A glutamate on a β-strand, flanked by a tyrosine and an isoleucine, is the landmark of the site considered here on ribosomal protein L7Ae from Bacillota. The binder is a nanobody of 115 residues. All structures are computed, and every statement about binding is a prediction drawn from a modeled interface, with nothing measured.

Target sequence: MAIDKLATATEKTVGFKQTKKAIEKGKAKLVFLAKDADDHIFNPLLELCQQKGVVYEIVDTMEQLGKASGIQVGAAAAAVIEE

Starting nanobody: EVQLVESGGGLVQAGESLRLSCAASGSISSLATMGWYRQPPGKQREGVAAINNRGNTVYAESVKGRFAISKANAKNTVYLQMNSLRPEDTAVYYCKVNQGRDDYWGQGTQVTVSS

Backbone model:
Amino acid sequence: MAIDKLATATEKTVGFKQTKKAIEKGKAKLVFLAKDADDHIFNPLLELCQQKGVVYEIVDTMEQLGKASGIQVGAAAAAVIEE
Amino acid sequence: EVQLVESGGGLVQAGESLRLSCAASGSISSLATMGWYRQPPGKQREGVAAINNRGNTVYAESVKGRFAISKANAKNTVYLQMNSLRPEDTAVYYCKVNQGRDDYWGQGTQVTVSS
């Protein structure tokens, strides 16, 4: 899906810890993963999305994802919880 | 290596339907997520719908209830059924595949909806 869903979401997570917990709890409706995130962040989240059946999208950079998430720094991952 | 070819675009009147197809070839993973994006004239590309390996789907709010994404696993083909089309649905529609850390894009197919 498009990163604009993240910008307009009424509830979302930003960052590894929050996003991982949301996926594990079945609350994440759409997950975004930054292509340039460290393997130690990217790979476990990708695998978790596949295991839990959560749709994910690849974003080119952490800078793009951080900006769409409404923060001043890059983000390796984010999720839409409620639209 | 993954190559994607879209088809099914065209010119239709508002309220009509179209069905887009995207045939994927090359090394397609059983875990791939497939989807549709569109780029309206003069606007940025936006997501429309996606479907993952388990059949779970996500839709843009503007198309919910009108569009349906589906896939034929044996053919590595994803479809977008577009019903009740509106002039604002006019765009080039692109197929996308997410596979691991990589994504692949088709060439796009034009959909034009006249009032």

Numbering runs sequentially along each chain and follows no antibody scheme. Every swap is made in the binder, and each mutant is compared with the reference, the best design up to that point. In the starting model, binder Tyr37 and Lys96 meet that glutamate, target Glu57. CDR2 lies against target Gly53 and Val55, while CDR3 reaches past Tyr56 toward Asp39 and Phe42.

The Val58→Ser + Arg101→Gln mutant is predicted to perform far worse than the reference. In CDR2, Val58 packs against target Lys5, Leu30 and Val55. In CDR3, Arg101 forms a salt bridge with target Asp39, hydrogen-bonds to the backbone of Lys35 and Ala37, and rests against Lys35 and Phe42. The mutant gives up both a hydrophobic side chain and a charge, and it has no reliable pose from which to tell their effects apart.

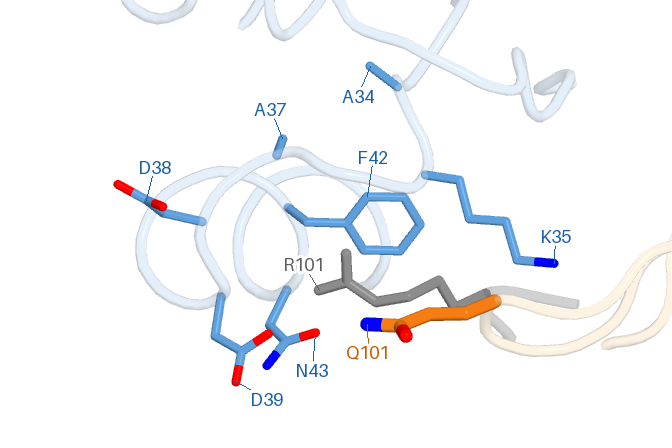
Arg101→Gln overlaid on the reference pose near target Lys35, Asp39 and Phe42, with the old side chain gray, the new one orange and target residues blue. Throughout, dashed lines are the polar contacts of just the one model drawn; the text counts only contacts that most of the models share.

The binder is next changed by Asn52→Tyr, and a large impairment of predicted binding follows. This CDR2 asparagine hydrogen-bonds to the backbone of target Gly53 and lies against Val55. No dependable placement emerges with tyrosine, whose ring is probably too large for a position so near the target's main chain.

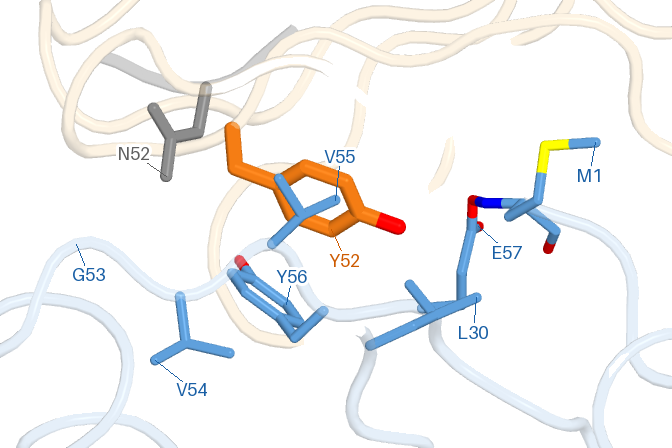
Asn52→Tyr overlaid on the reference pose near target Gly53, Val55 and Tyr56.

Asn52→Lys + Lys96→His seems, in the model, to hurt binding badly, and the binder's position becomes uncertain. A long, charged side chain replaces the compact amide beside target Gly53. At the base of CDR3, a shorter and mostly neutral histidine replaces the lysine that pairs with target Glu57. Either swap could be responsible.

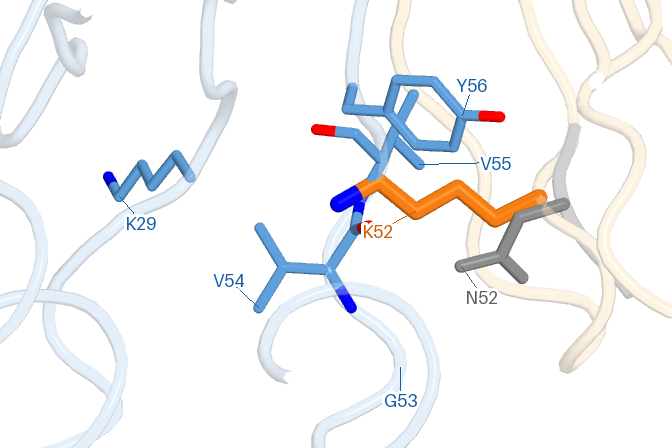
Asn52→Lys overlaid on the reference pose near target Gly53, Val54 and Val55.

With Arg101→Asn alone, the mutant is expected to bind far more weakly than the reference, and it finds no convincing pose. Asparagine can donate hydrogen bonds, but it is short and uncharged. It presumably cannot stand in for a guanidinium group that serves both target Asp39 and the neighboring backbone.

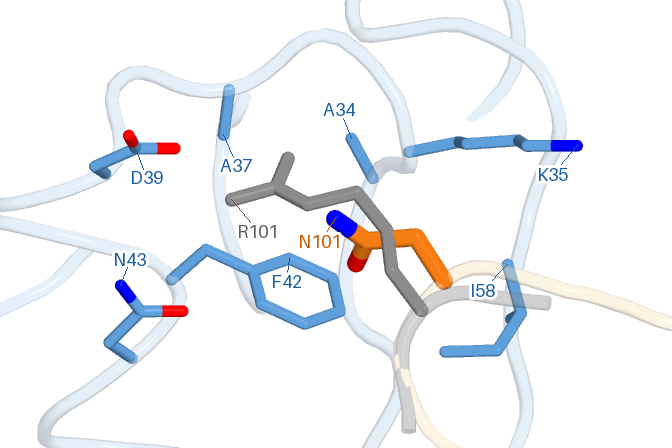
Arg101→Asn overlaid on the reference pose near target Ala37, Asp39 and Phe42.

Against the target, Leu31→Asp + Asn52→Tyr is computed to do far worse than the reference. Leu31 in CDR1 packs against target Gln50, and aspartate offers little nonpolar surface in its place. The complex is again poorly defined. Since the tyrosine has this effect by itself, little can be learned about position 31.

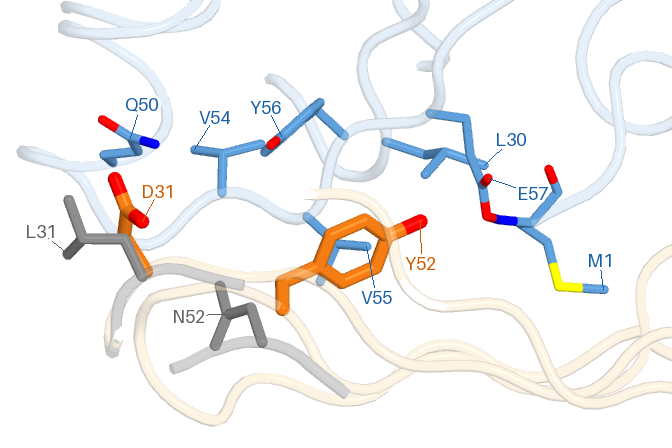
Leu31→Asp + Asn52→Tyr overlaid on the reference pose near target Gln50, Val55 and Tyr56.

Asn56→Thr + Arg101→Trp brings a large predicted impairment, with no trustworthy pose. Asn56 in CDR2 hydrogen-bonds to the backbone of target Gly53, which the shorter threonine may not reach. Tryptophan could in principle pack against target Phe42, but it has no charge for Asp39. The separate costs are unknown.

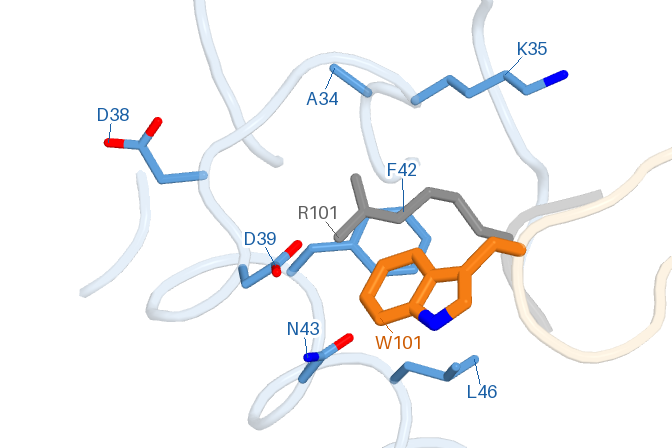
Arg101→Trp overlaid on the reference pose near target Asp39, Phe42 and Leu46.

Tyr59→Ile + Asp102→Ser seems to help predicted binding, and this mutant becomes the reference. Both positions are peripheral. Tyr59 in CDR2 grazes target Met1 and Lys5, and isoleucine grazes only Lys5. Asp102 in CDR3 has no lasting contact, whereas serine just brushes target Ile58. Elsewhere, binder Arg45 gains a main-chain hydrogen bond with the backbone of target Met1. Shedding a negative charge may suit a face bearing Asp39 and Glu57, but these light contacts do not explain the gain or assign it to one swap.

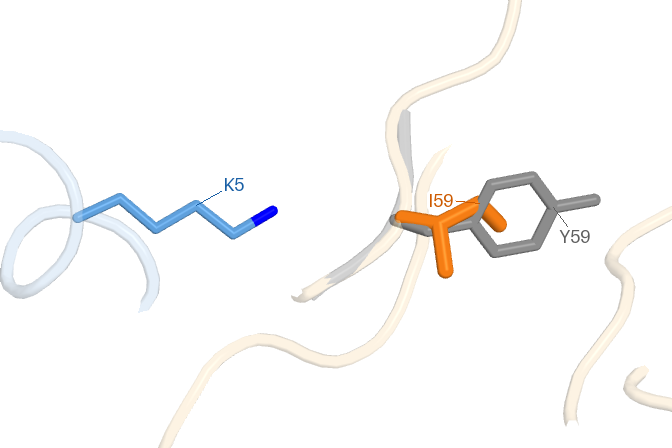
Tyr59→Ile beside target Lys5.

The Val58→Trp + Arg101→Trp mutant is expected to bind far more weakly than the new reference and cannot be placed with confidence. A bulky ring replaces the valine that sits against target Leu30 and Val55. The arginine that pairs with target Asp39 is also gone, so crowding at position 58 remains only a possibility.

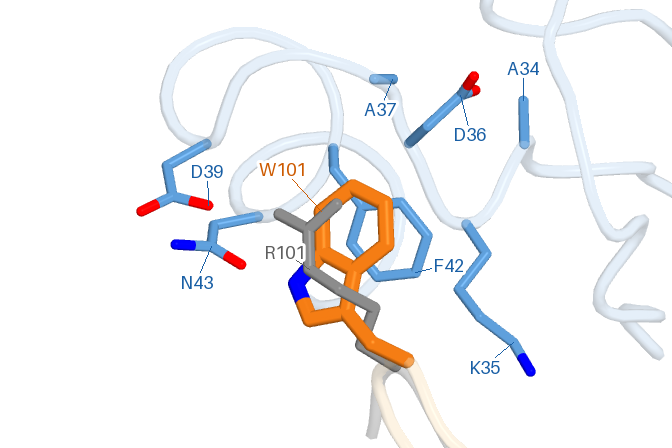
Arg101→Trp overlaid on the reference pose near target Lys35, Asp39 and Phe42.

The Asn52→Asp mutant performs worse than the reference in the prediction. Aspartate still packs against target Val55, but the hydrogen bond to the Gly53 backbone disappears, as does the one from the backbone of binder Gly100 to target Tyr56. Aspartate has nearly the shape of asparagine yet cannot donate to a carbonyl, which suggests that chemistry matters here as well as size.

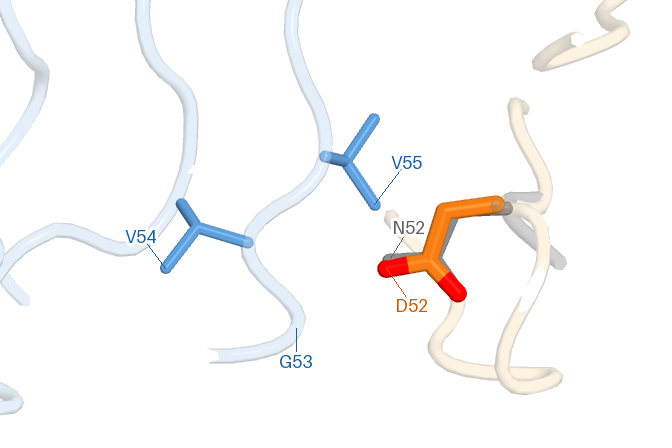
Asn52→Asp beside target Gly53, Val54 and Val55.

After Asn52→Gln + Arg101→Phe, modeled binding is heavily impaired and no clear pose remains. Glutamine keeps the amide but may be too long for the gap beside target Gly53. Phenylalanine offers a ring to target Phe42 and nothing to Asp39 or the backbone. Losing the arginine could account for the result without any help from the glutamine.

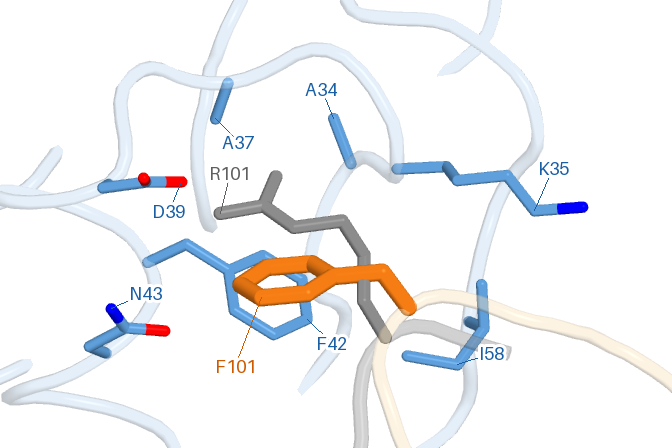
Arg101→Phe overlaid on the reference pose near target Ala37, Asp39 and Phe42.

Arg54→Lys seems not to matter for predicted binding, and the reference stays. At this CDR2 position, lysine hydrogen-bonds to the backbone of target Gln51 and packs against Gly53, just as arginine does. The end of the target's helix appears to accept either long, positive side chain.

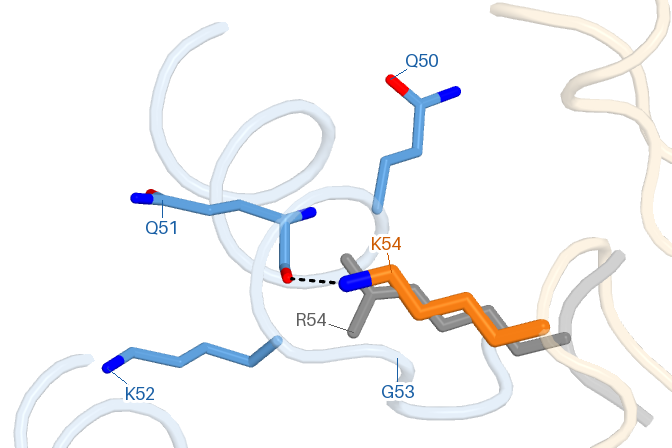
Arg54→Lys beside target Gln51, Lys52 and Gly53.

With Gly100→Arg, the mutant is expected to bind more weakly than the reference. The backbone of this CDR3 glycine hydrogen-bonds to target Tyr56. Arginine loses that bond and only skims target Phe42, Leu46, Tyr56 and Ile58. Binder Arg101 also stops packing against target Lys35, and the bond from binder Arg45 to target Met1 is lost. Glycine probably lets the loop lie close to a nonpolar patch that has little use for a charge.

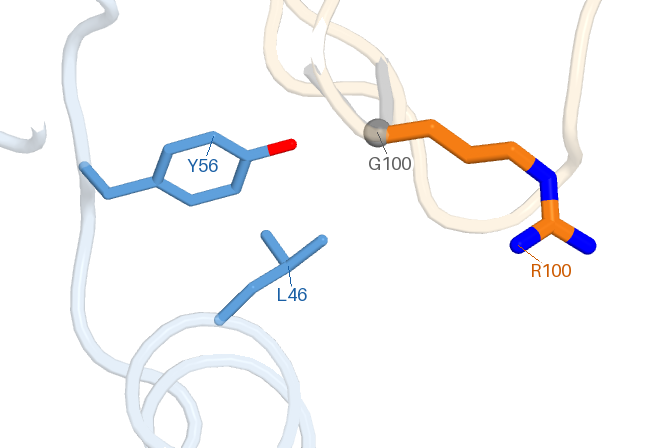
Gly100→Arg beside target Leu46 and Tyr56.

Against the target, the Asn52→Ser mutant is predicted to outperform the reference, and it takes over that role. Serine keeps the hydrogen bond to the target Gly53 backbone and packs against Gly53 as well as Val55. Binder Thr33 now touches target Tyr56, and binder Asn53 packs against target Gln50 and bonds to its backbone. In exchange, binder Tyr37 leaves target Ala2, and binder Lys96 and Asn98 lose contacts with target Ile58. A smaller neutral donor plausibly lets CDR2 settle closer, which would also fit the poor results with tyrosine and aspartate.

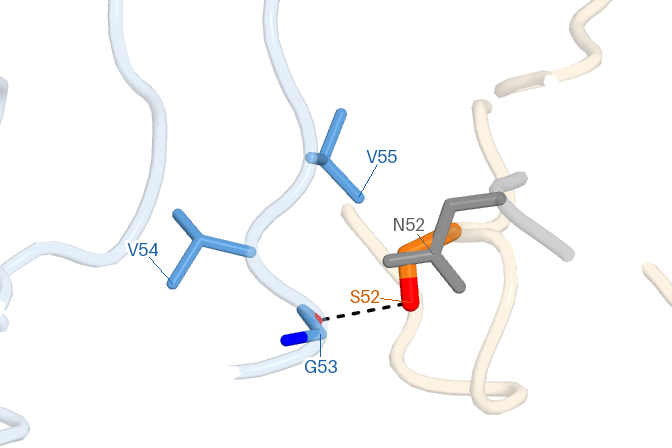
Asn52→Ser beside target Gly53, Val54 and Val55.

Val58→Glu + Arg101→Ile severely impairs computed binding and leaves the pose in doubt. Val58 now lies against target Lys29, Leu30 and Val55. Glutamate might pair with that lysine, but it would bring a charge to the nonpolar residues beside it. Isoleucine, meanwhile, can make none of the polar contacts of Arg101, so the glutamate cannot be judged separately.

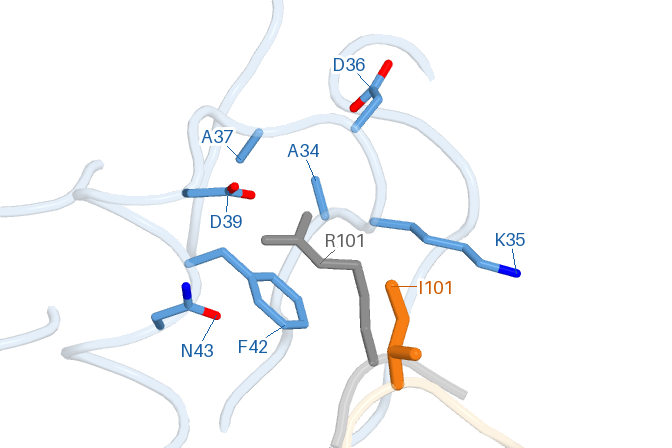
Arg101→Ile near target Lys35, Asp39 and Phe42.

Arg54→Tyr + Arg101→Ser appears very harmful to predicted binding, and no credible pose is obtained. The mutant lacks the positive side chains that bond to the target backbone at Gln51 and at Lys35 and Ala37. Serine is probably much too short to reach target Asp39, and its effect may mask whatever the tyrosine does.

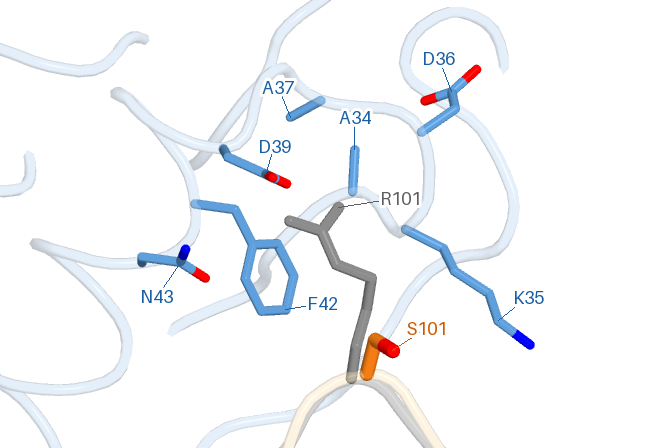
Arg101→Ser overlaid on the reference pose near target Lys35, Ala37 and Asp39.

The Arg54→Lys + Asp103→Glu mutant is expected to bind more tightly than the reference and replaces it. Lys54 preserves the contacts with target Gln51 and Gly53. In CDR3, Glu103 packs against target Ile58 as aspartate does, while coming near the like charge of target Glu57. Binder Ser52 gains packing with target Val54, and binder Val58 with target Met1. The earlier neutral result for lysine points toward the glutamate, although that comparison predates Ser52. The new packing may outweigh the repulsion, but the contacts give no clear explanation.

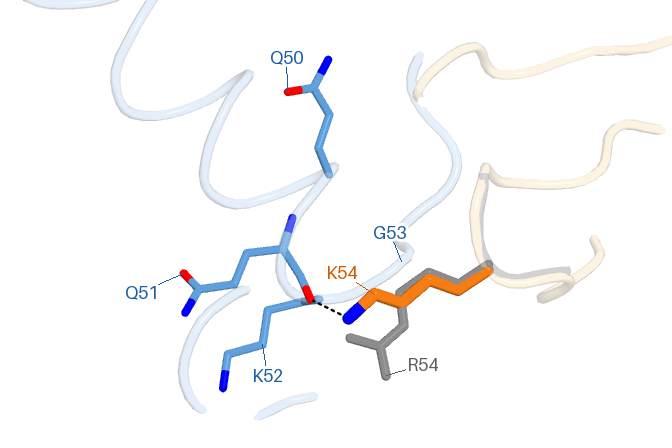
Arg54→Lys beside target Gln50, Gln51 and Gly53.

The Arg101→Val mutant is computed to fare far worse than the reference, with no settled pose. Valine has neither the charge for target Asp39 nor side-chain donors for the backbone of Lys35 and Ala37. The swaps adopted elsewhere apparently do not relieve the dependence on this arginine.

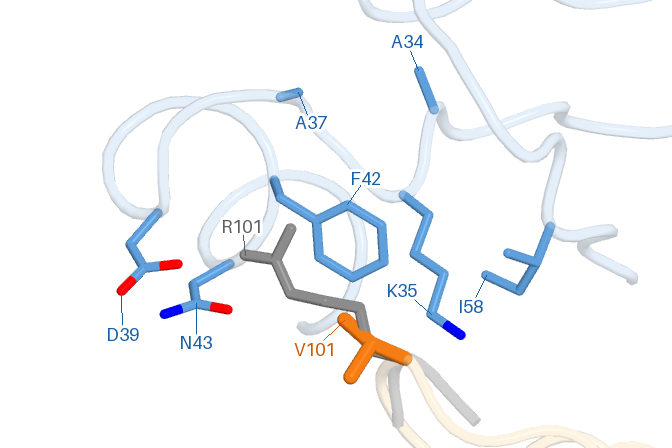
Arg101→Val overlaid on the reference pose near target Ala37, Asp39 and Phe42.

Thr33→Tyr + Lys96→Arg leads to a large impairment of predicted binding. In CDR1, threonine packs only against target Tyr56, whereas tyrosine also reaches Val54 and Val55 and bonds to the backbone of Cys49 and Val54. Arg96 retains the salt bridge with target Glu57. However, binder Leu31 loses target Gln50, binder Ser52 loses target Val54, and binder Val58 trades target Lys29 for Leu30. The larger side chains may displace their neighbors, though neither is tested alone. Added contacts at one residue need not improve the whole interface.

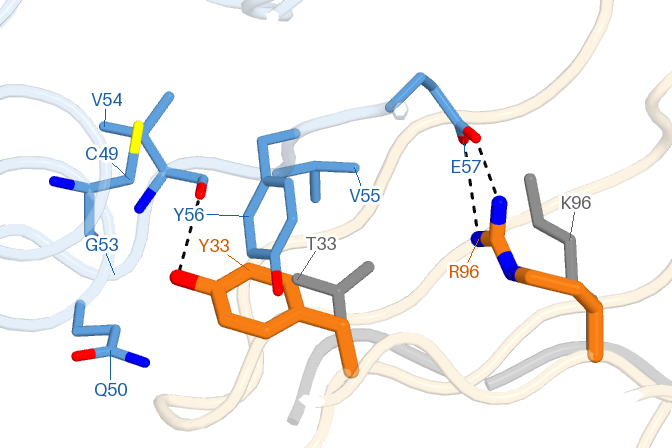
Thr33→Tyr + Lys96→Arg beside target Cys49, Val54, Tyr56 and Glu57.

Ala50→Ser seems to make no difference to modeled binding and is not kept. This CDR2 alanine packs against target Met1, while serine instead hydrogen-bonds to target Glu57. Binder Val58 also shifts from target Met1 to Leu30. The new bond may simply offset the lost packing, especially as that glutamate already has partners.

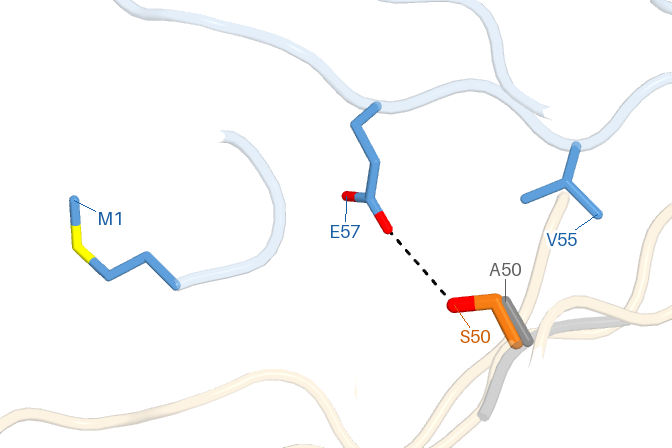
Ala50→Ser beside target Met1, Val55 and Glu57.

The best design overall carries Asn52→Ser + Arg54→Lys + Tyr59→Ile + Asp102→Ser + Asp103→Glu. It is predicted to bind far better than the starting nanobody, and its interface is modeled with confidence.

Final nanobody: EVQLVESGGGLVQAGESLRLSCAASGSISSLATMGWYRQPPGKQREGVAAISNKGNTVIAESVKGRFAISKANAKNTVYLQMNSLRPEDTAVYYCKVNQGRSEYWGQGTQVTVSS

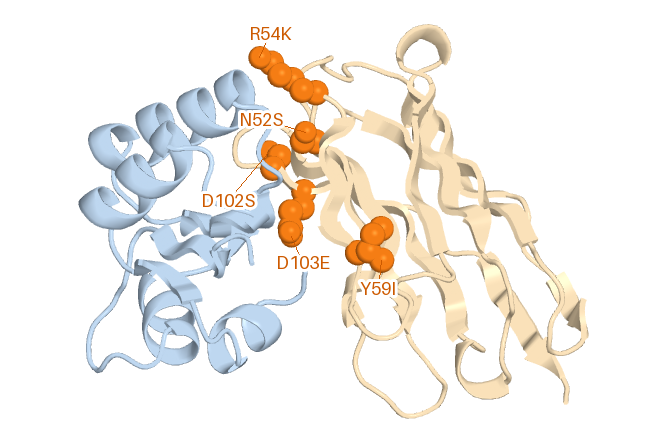
The whole final complex, with the target pale blue, the binder pale orange and the side chains that differ from the start as orange spheres.

The predictions most clearly favor arginine at binder position 101, where length, charge and hydrogen-bond donors together suit target Asp39, Phe42 and the backbone of Lys35 and Ala37. Every mutant lacking it fares far worse, including those with no other swap. At position 52 they favor a small, neutral donor for the target Gly53 backbone, with serine ahead of asparagine. Position 54 accepts lysine or arginine, and position 100 does better with glycine than with arginine beside target Tyr56.

In the favored model, binder Tyr37, Lys96 and Asn98 surround target Glu57 with donors and a positive charge, while binder Leu31, Thr33 and Val58 supply modest packing. None of these is changed alone, and Ile59, Ser102 and Glu103 are likewise supported only in combinations. The predictions argue against replacing Arg101, placing bulk or negative charge at position 52, putting a long charged side chain at position 100, and enlarging positions 33 and 96 together.